Mutations in a nanobody designed against a bacterial DUF1653 protein

The target is a bacterial DUF1653 domain-containing protein, of which the sequence here may cover a single domain. The site combines several strands, a helical stretch and neighboring loops.

Target sequence: MDRDLRPGDIVRNFKRETVHPDSDLYLYQIIAFATHSETNEKLVIYQALYRPFGVWARPYDMFMSEVDREKYPEISQRYRFEKIEN

Starting nanobody (VHH) sequence: QVQLVESGGALVQPGGSLRLSCAASGFTSSIIEMRWYRQAPGKEREWVAAILLPSGIPTYEDSVKGRFTISRDDARNTVYLQMNSLKPEDTAVYYCAAKAIDGNSSSRSPTVKQHWGQGTQVTVSS

Predicted complex (target, then binder):
Amino acid sequence: MDRDLRPGDIVRNFKRETVHPDSDLYLYQIIAFATHSETNEKLVIYQALYRPFGVWARPYDMFMSEVDREKYPEISQRYRFEKIEN
Amino acid sequence: QVQLVESGGALVQPGGSLRLSCAASGFTSSIIEMRWYRQAPGKEREWVAAILLPSGIPTYEDSVKGRFTISRDDARNTVYLQMNSLKPEDTAVYYCAAKAIDGNSSSRSPTVKQHWGQGTQVTVSS
């Protein structure tokens, strides 16, 4: 499920649907794709666009995965993180 | 009224240096990236350098690597392009661009919008 994300792309996490849309909450910028030096696992490195601008790492497959519909049946977004288009 | 204002363009000799500035004002939403582009007469506008915000991570087009440096001030409202070892092929109008989130208070699917400055002329000639 490759969705062609690149460093610099802005993504929204599905929980953004639960906040006021004129805030930057649950918006992130892709910084890099990394390889875990010991496990060889592919990681997505991303930074929050809201304070305190935390930098996070998440396994690539987890990052690219779909929203759990059983847990979040009301969420309309398909993927946990979706790219904001130009 | 979003504005990007470039300054610092000048006539310089080959091998010289020049520092461009781009001041951003009037943005009500987050600026996520600032870029420099250039356009020589008769050519397409081309990307030169970019800096991600808030991280500050720079990237460069191959032909300017090692000669140009993009940076920003602490307020993240102004970016700079330090140009060293200038060559005649660097002659162009240099444009600043900013990508910002276009946040509508009722939108659940915000977009990214790119804004442009008016450009500043750099001429590298004897």
């Amino acid at each position: 499920m490759d969705r062609d994300l690149r460093p610099g792309d802005i993504v929204r996490n599905f929980k953004r649907e639960t906040v006021h849309p004129d805030s930057d909450l649950y918006l992130y910028q892709i910084i890099a794709f990394a390889t875990h030096s010991e496990t060889n696992e592919k990681l997505v490195i991303y930074q929050a666009l809201y304070r305190p601008f935390g930098v996070w790492a998440r396994p690539y497959d987890m990052f690219m995965s779909e929203v759990d519909r059983e847990k979040y049946p009301e969420i309309s977004q398909r993927y946990r993180f979706e790219k904001i288009e130009n | 009224q979003v504005q990007l204002v470039e300054s610092g363009g000048a006539l310089v000799q080959p091998g010289g240096s020049l520092r461009l500035s781009c001041a951003a004002s009037g943005f009500t939403s987050s600026i996520i990236e600032m870029r420099w582009y250039r356009q020589a007469p008769g050519k397409e506008r081309e990307w030169v350098a970019a800096i991600l915000l808030p991280s500050g991570i720079p990237t460069y087009e191959d032909s300017v690597k090692g000669r140009f440096t993009i940076s920003r001030d602490d307020a993240r409202n102004t970016v700079y392009l330090q140009m060293n070892s200038l060559k005649p092929e660097d002659t162009a109008v240099y444009y600043c661009a900013a990508k910002a989130i276009d946040g509508n208070s009722s939108s659940r699917s915000p977009t990214v919008k790119q804004h442009w400055g008016q450009g500043t002329q750099v001429t590298v000639s004897s």

Numbering is sequential along each chain and follows no antibody scheme. On the target, the site includes strand residues G8, I10, R12, L27, Q29, I31 and Q47, helix residues R16 and E17, and loop residues P21, D24, L49, F53 and I84 to N86.

Every structure and every effect on binding described here comes from computation, not experiment. Each mutant is compared with the parent sequence, meaning the best design up to that point.

1. Is the P54L mutant a stronger or weaker binder than the parent sequence? Weaker, by prediction. In the parent, P54 of CDR2 rests against target Q47 and F53, whereas the leucine mutant cannot be placed reliably on the target. Proline restricts the backbone and offers a compact ring to an aromatic neighbor, and leucine may give up both advantages. P54 stays.

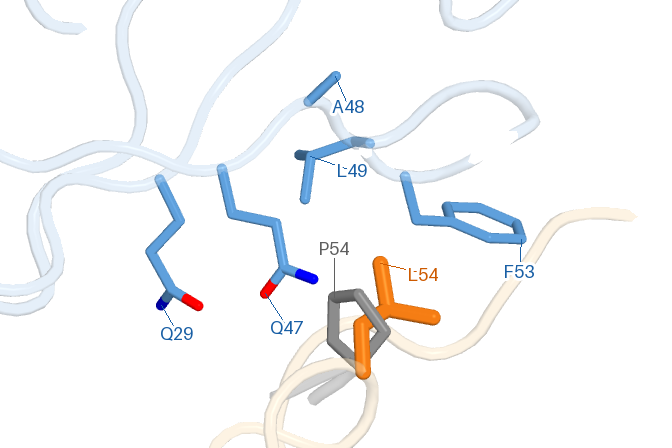
P54L near target Q47, L49 and F53, with the old side chain in gray, the new one in orange and target residues in blue. In every panel, a dashed line is a polar contact in that particular model; the discussion ignores those that don't recur across predictions.

2. Would I57V make the binder better? Probably not; predicted binding is worse. I57 in CDR2 makes a hydrophobic contact with target I31. Valine is one carbon smaller and may fall short of that partner, although the mutant's position is too uncertain to confirm this. The parent keeps I57.

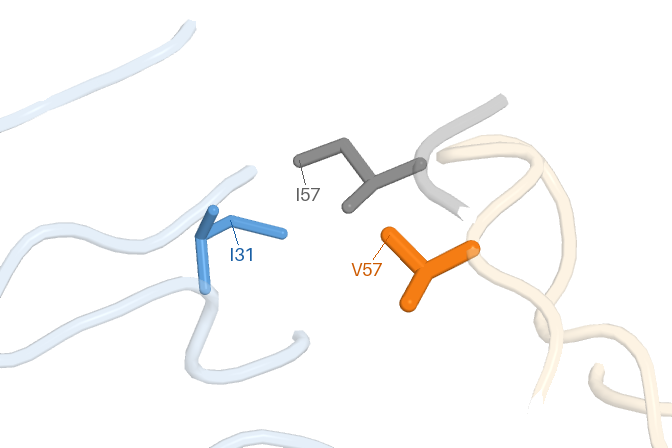
I57V beside target I31.

3. Is binding gained or reduced with P54S? Reduced, according to the model. Serine replaces the proline that lies against target Q47 and F53, and no dependable arrangement of the complex emerges. A small polar residue thus loses ground as the larger leucine does, suggesting that bulk alone is not the problem. Proline is retained.

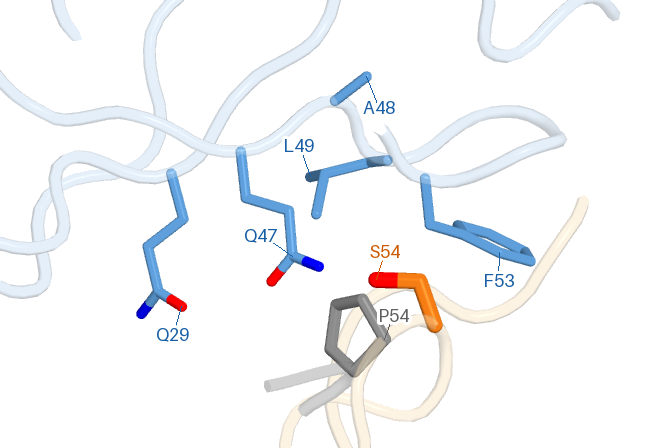
P54S with target Q47, L49 and F53.

4. If the budget covers only mutants that improve binding, does P110W qualify? It doesn't; computed binding goes down. P110 in CDR3 only grazes target R16 and I84, and the contacts of the tryptophan cannot be established. Since there is little direct contact to lose, the cost may come from an altered loop shape or from crowding by the large ring. The mutation is dropped.

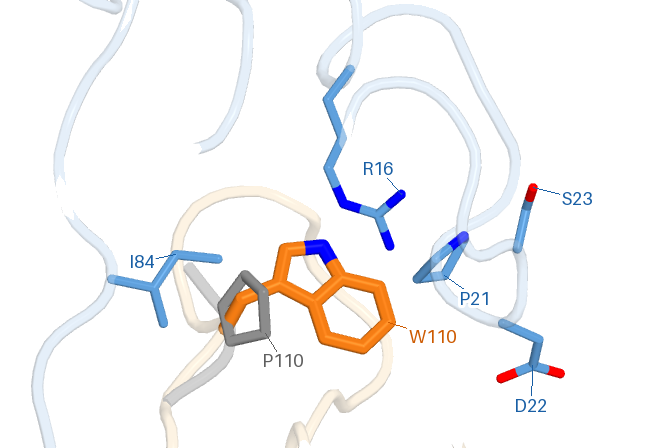
P110W among target R16, P21, D22 and I84.

5. Does S107V give a stronger or weaker binder than the parent sequence? Neither; it is predicted to be about on par. In CDR3, serine's glancing touch on target P21 becomes real packing with valine. Elsewhere, binder T111 settles against target E85, while binder I101 loses its packing with target L27. These changes may offset each other, and the parent is unchanged.

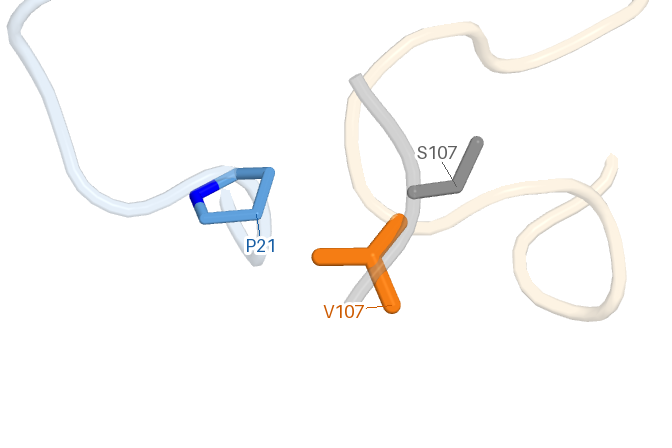
S107V next to target P21.

6. Would P54W improve the binder? Probably not; it looks worse in the model. Tryptophan could in principle stack with target F53, but proline's contacts with F53 and Q47 give way to a complex with no trustworthy geometry. With three quite different replacements all faring worse, proline's particular shape or rigidity seems to matter, and it stays.

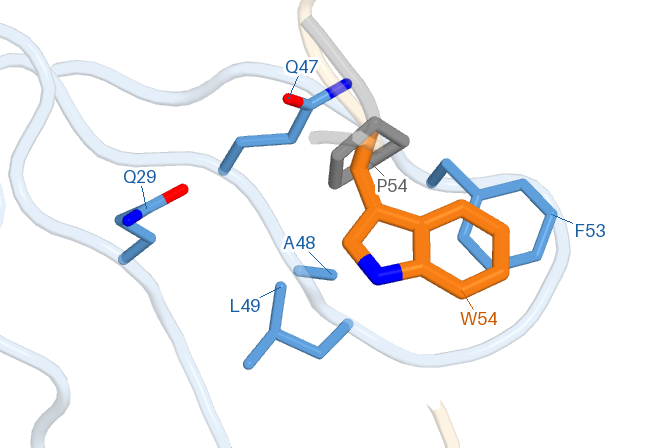
P54W with target Q47, L49 and F53.

7. Is binding gained or reduced with S30K? It is predicted to be reduced. S30 in CDR1 forms a hydrogen bond with target D24. Lysine might seem a natural partner for that acidic residue, yet the mutant has no well-defined placement. A long, flexible side chain may be unable to reproduce the short hydroxyl contact. S30 remains.

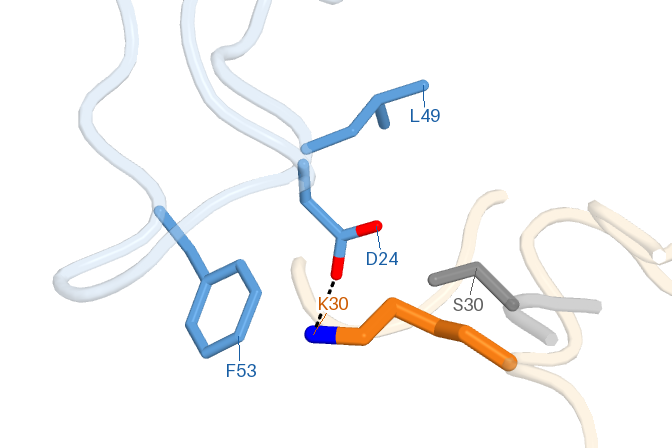
S30K near target D24, L49 and F53.

8. With room only for improvements, does N104S qualify? It qualifies; predicted binding goes up. N104 in CDR3 just brushes target P21, and serine makes no lasting contact with the target at all. Binder I101 also loses its packing against target L27, so the contacts do not explain the gain. N104S joins the parent sequence.

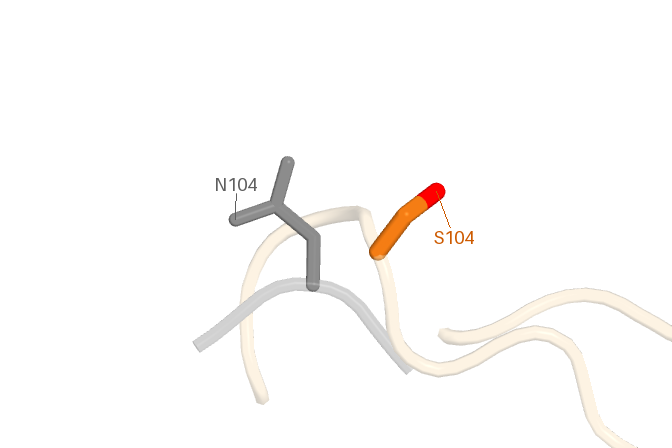
N104S, with no target residue close enough to be drawn.

9. Is the S30F mutant stronger or weaker than the parent sequence? Far weaker, by prediction. Phenylalanine has no hydroxyl to keep serine's hydrogen bond with target D24, and the model cannot settle on how this mutant sits. A bulky nonpolar ring is plausibly a poor neighbor for the charged carboxylate. S30F is set aside.

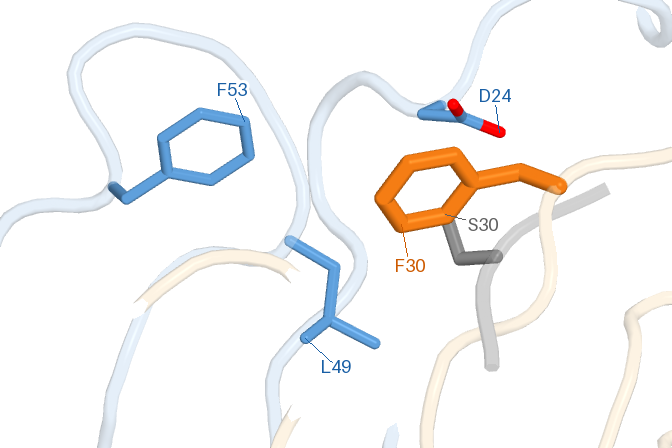
S30F near target D24, L49 and F53.

10. Would S30T make the binder better? Probably not; computed binding looks unchanged. Threonine makes the hydrogen bond to target D24 just as serine does, and its extra methyl group brings no evident benefit. This supports the idea that a small hydroxyl-bearing residue suits the position. The parent keeps serine.

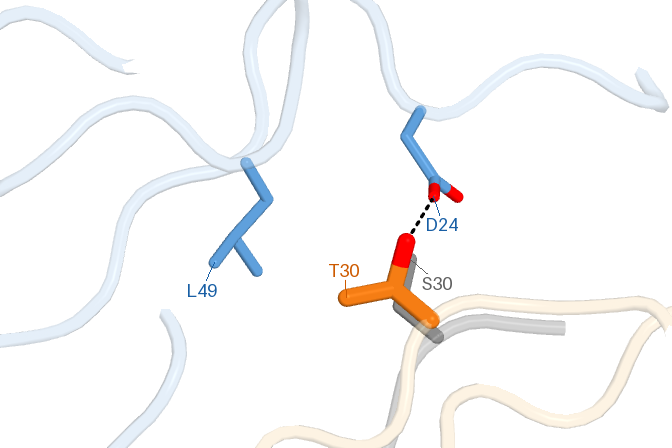
S30T beside target D24 and L49.

11. Is binding gained or reduced with S30Y? Greatly reduced, in the model. Serine's bond to target D24 is exchanged for a complex too uncertain to interpret. Tyrosine does have a hydroxyl, but carries it at the far end of a large ring, so size and reach appear to count as well as the chemical group. Serine stays again.

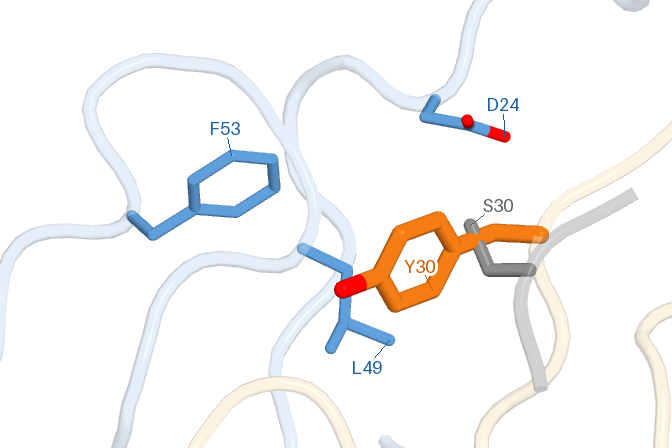
S30Y near target D24, L49 and F53.

12. If only improved binders are worth making, does I32V qualify? It does; modelled binding rises. Like isoleucine, valine at this CDR1 position nestles against target I10 and L49 and makes a backbone hydrogen bond to Q29. Binder I101 regains target L27, while binder V112 loses its backbone bond with target E85. The smaller side chain may fit more comfortably, though these contacts give no clear reason for the gain. I32V is carried forward with N104S.

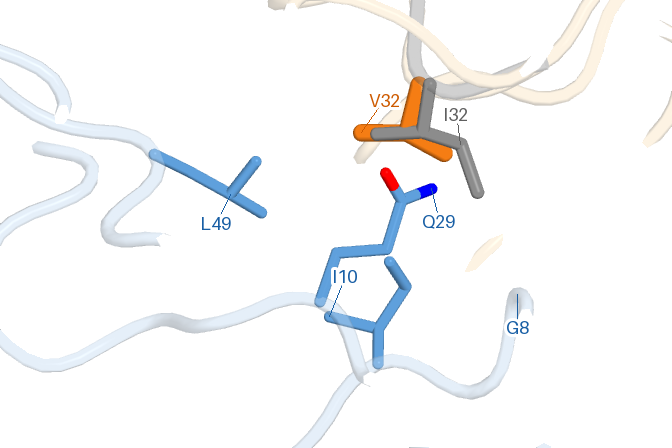
I32V among target G8, I10, Q29 and L49.

13. Is the R108G mutant a stronger or weaker binder than the parent sequence? Neither; the prediction is about level. In the parent, R108 of CDR3 lies against target E17, hydrogen-bonds to S76 and makes a backbone hydrogen bond to R12. Glycine holds no consistent contact. Those interactions may contribute little overall, perhaps because immobilizing a flexible, charged side chain has its own cost. R108 is kept.

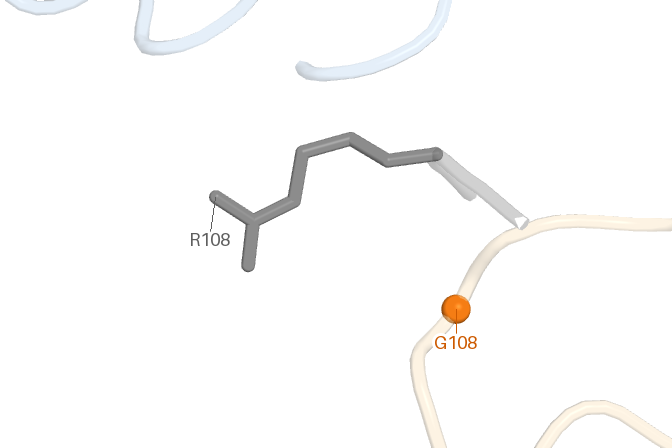
R108G, with the old binder laid onto the new pose and no target residue close enough to be drawn.

14. Would T111R make a better binder? Probably not; expected binding is about the same. T111 in CDR3 only skims target I84 and E85, and arginine skims those two and N86. Despite the opposite charges, no salt bridge to E85 appears, possibly because the arginine remains largely in solvent. The mutation is not adopted.

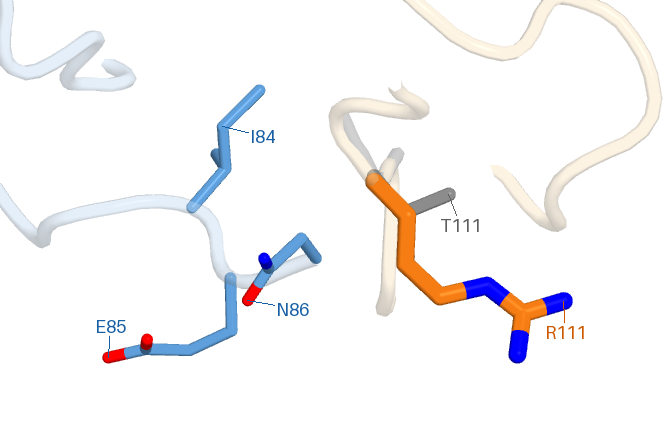
T111R alongside target I84, E85 and N86.

15. Is binding gained or reduced with I101K? Sharply reduced, by computation. I101 in CDR3 sits against target L27 in the parent, while the lysine mutant has no credible placement. The L27 contact also disappears with the favorable N104S, so its loss alone is an unlikely cause. More plausibly, a charge is poorly tolerated in this partly nonpolar setting. I101 stays.

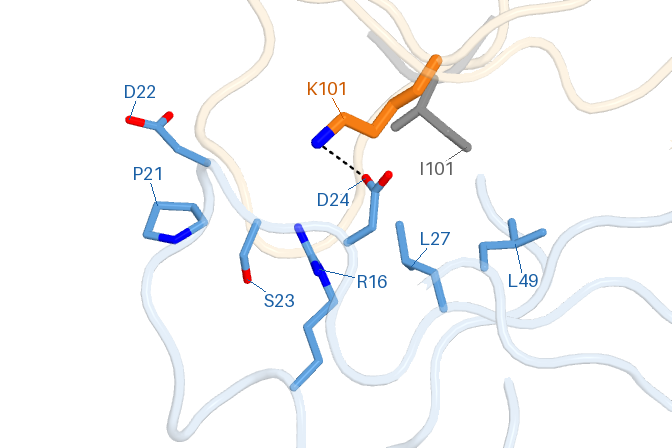
I101K with target L27 and nearby R16, D22, D24 and L49.

16. On a budget reserved for gains, does L52E qualify? It doesn't; predicted binding falls steeply. L52 in CDR2 covers target G8 and Q29, and where the glutamate mutant sits is unresolved. Because glycine has no side chain, leucine can probably approach the strand closely, where a carboxylate would pay heavily for shedding water. The parent retains L52.

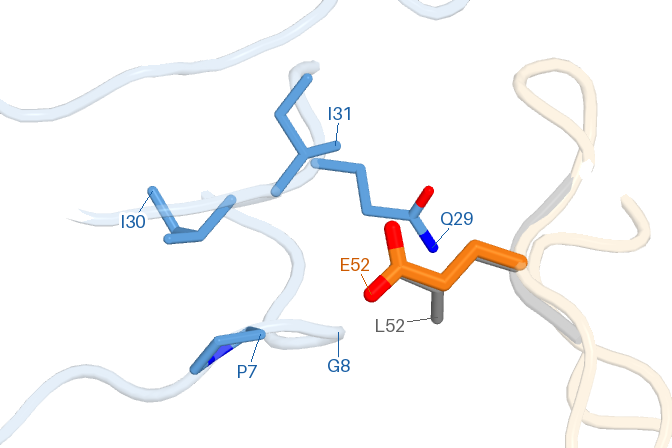
L52E near target G8, Q29 and I31, with the mutant laid onto the earlier design's pose.

17. Is S107V stronger or weaker than a parent sequence that now carries N104S and I32V? Stronger, the model predicts. In this parent, S107 makes a backbone hydrogen bond to target R16, and valine keeps it while adding nonpolar packing against P21. Binder R108 gains its own backbone bond to R16 and contact with P21, although binder I101 leaves target L27. The same mutation is neutral in mutant 5, so the intervening changes may position CDR3 to benefit from it. S107V enters the parent.

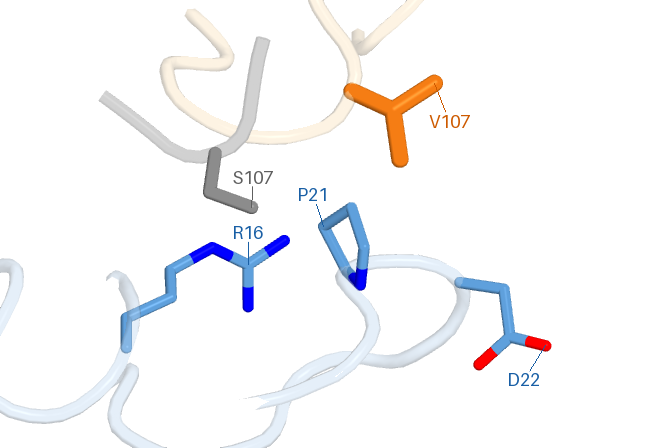
S107V near target R16, P21 and D22, with the old binder laid onto the new pose.

18. Would S109Y make the binder better? Probably, yes; computed binding improves. S109 in CDR3 hardly reaches target R12, whereas tyrosine lies against both R12 and E17 and hydrogen-bonds to E17. The ring likely provides a broad surface for these long side chains, with a hydroxyl well suited to the acidic one. S109Y is kept.

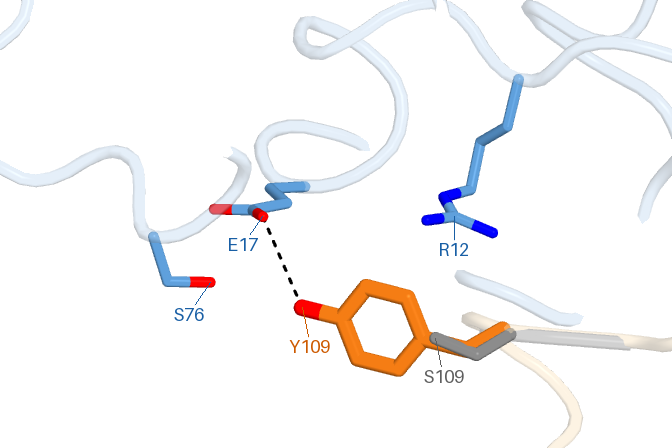
S109Y with target R12, E17 and S76.

The best design overall combines I32V, N104S, S107V and S109Y, and its predicted binding is far better than that of the starting nanobody. Its interface is modelled with confidence, and includes the backbone bond between binder V112 and target E85 once more.

Final sequence: QVQLVESGGALVQPGGSLRLSCAASGFTSSIVEMRWYRQAPGKEREWVAAILLPSGIPTYEDSVKGRFTISRDDARNTVYLQMNSLKPEDTAVYYCAAKAIDGSSSVRYPTVKQHWGQGTQVTVSS

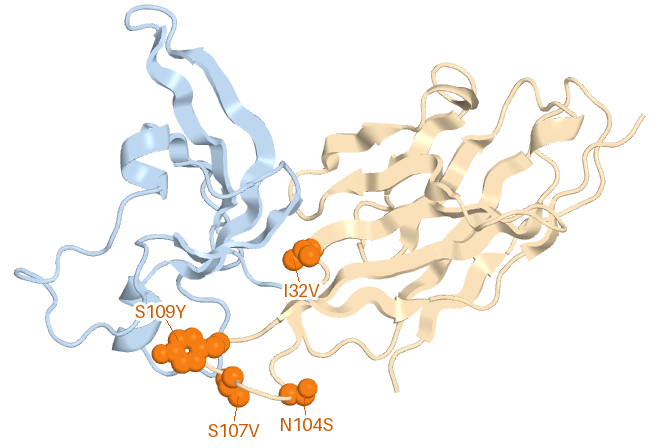
The whole final complex, with the target in pale blue, the binder in pale orange and side chains that differ from the start as orange spheres.

For this target, the predictions favor a close fit from compact side chains in CDR1 and CDR2. Binder position 30 suits serine or threonine facing target D24, and position 32 suits valine against target I10 and L49. In CDR2, the preferred residues are leucine at 52 over target G8 and Q29, proline at 54 against Q47 and F53, and isoleucine at 57 against I31.

In CDR3, the predictions favor tyrosine at 109 against target R12 and E17 and, with V32 and S104 present, valine at 107 against target P21. Serine at 104 is preferred for no reason visible in the contacts. Binder S55 and V112 also take part in the interface, but their alternatives are untested. Removing the arginine at 108 or adding one at 111 makes little predicted difference where tried. The changes most to avoid are aromatic rings at 30, glutamate at 52 and lysine at 101, followed by lysine at 30, replacement of P54, shortening of I57 and tryptophan at 110.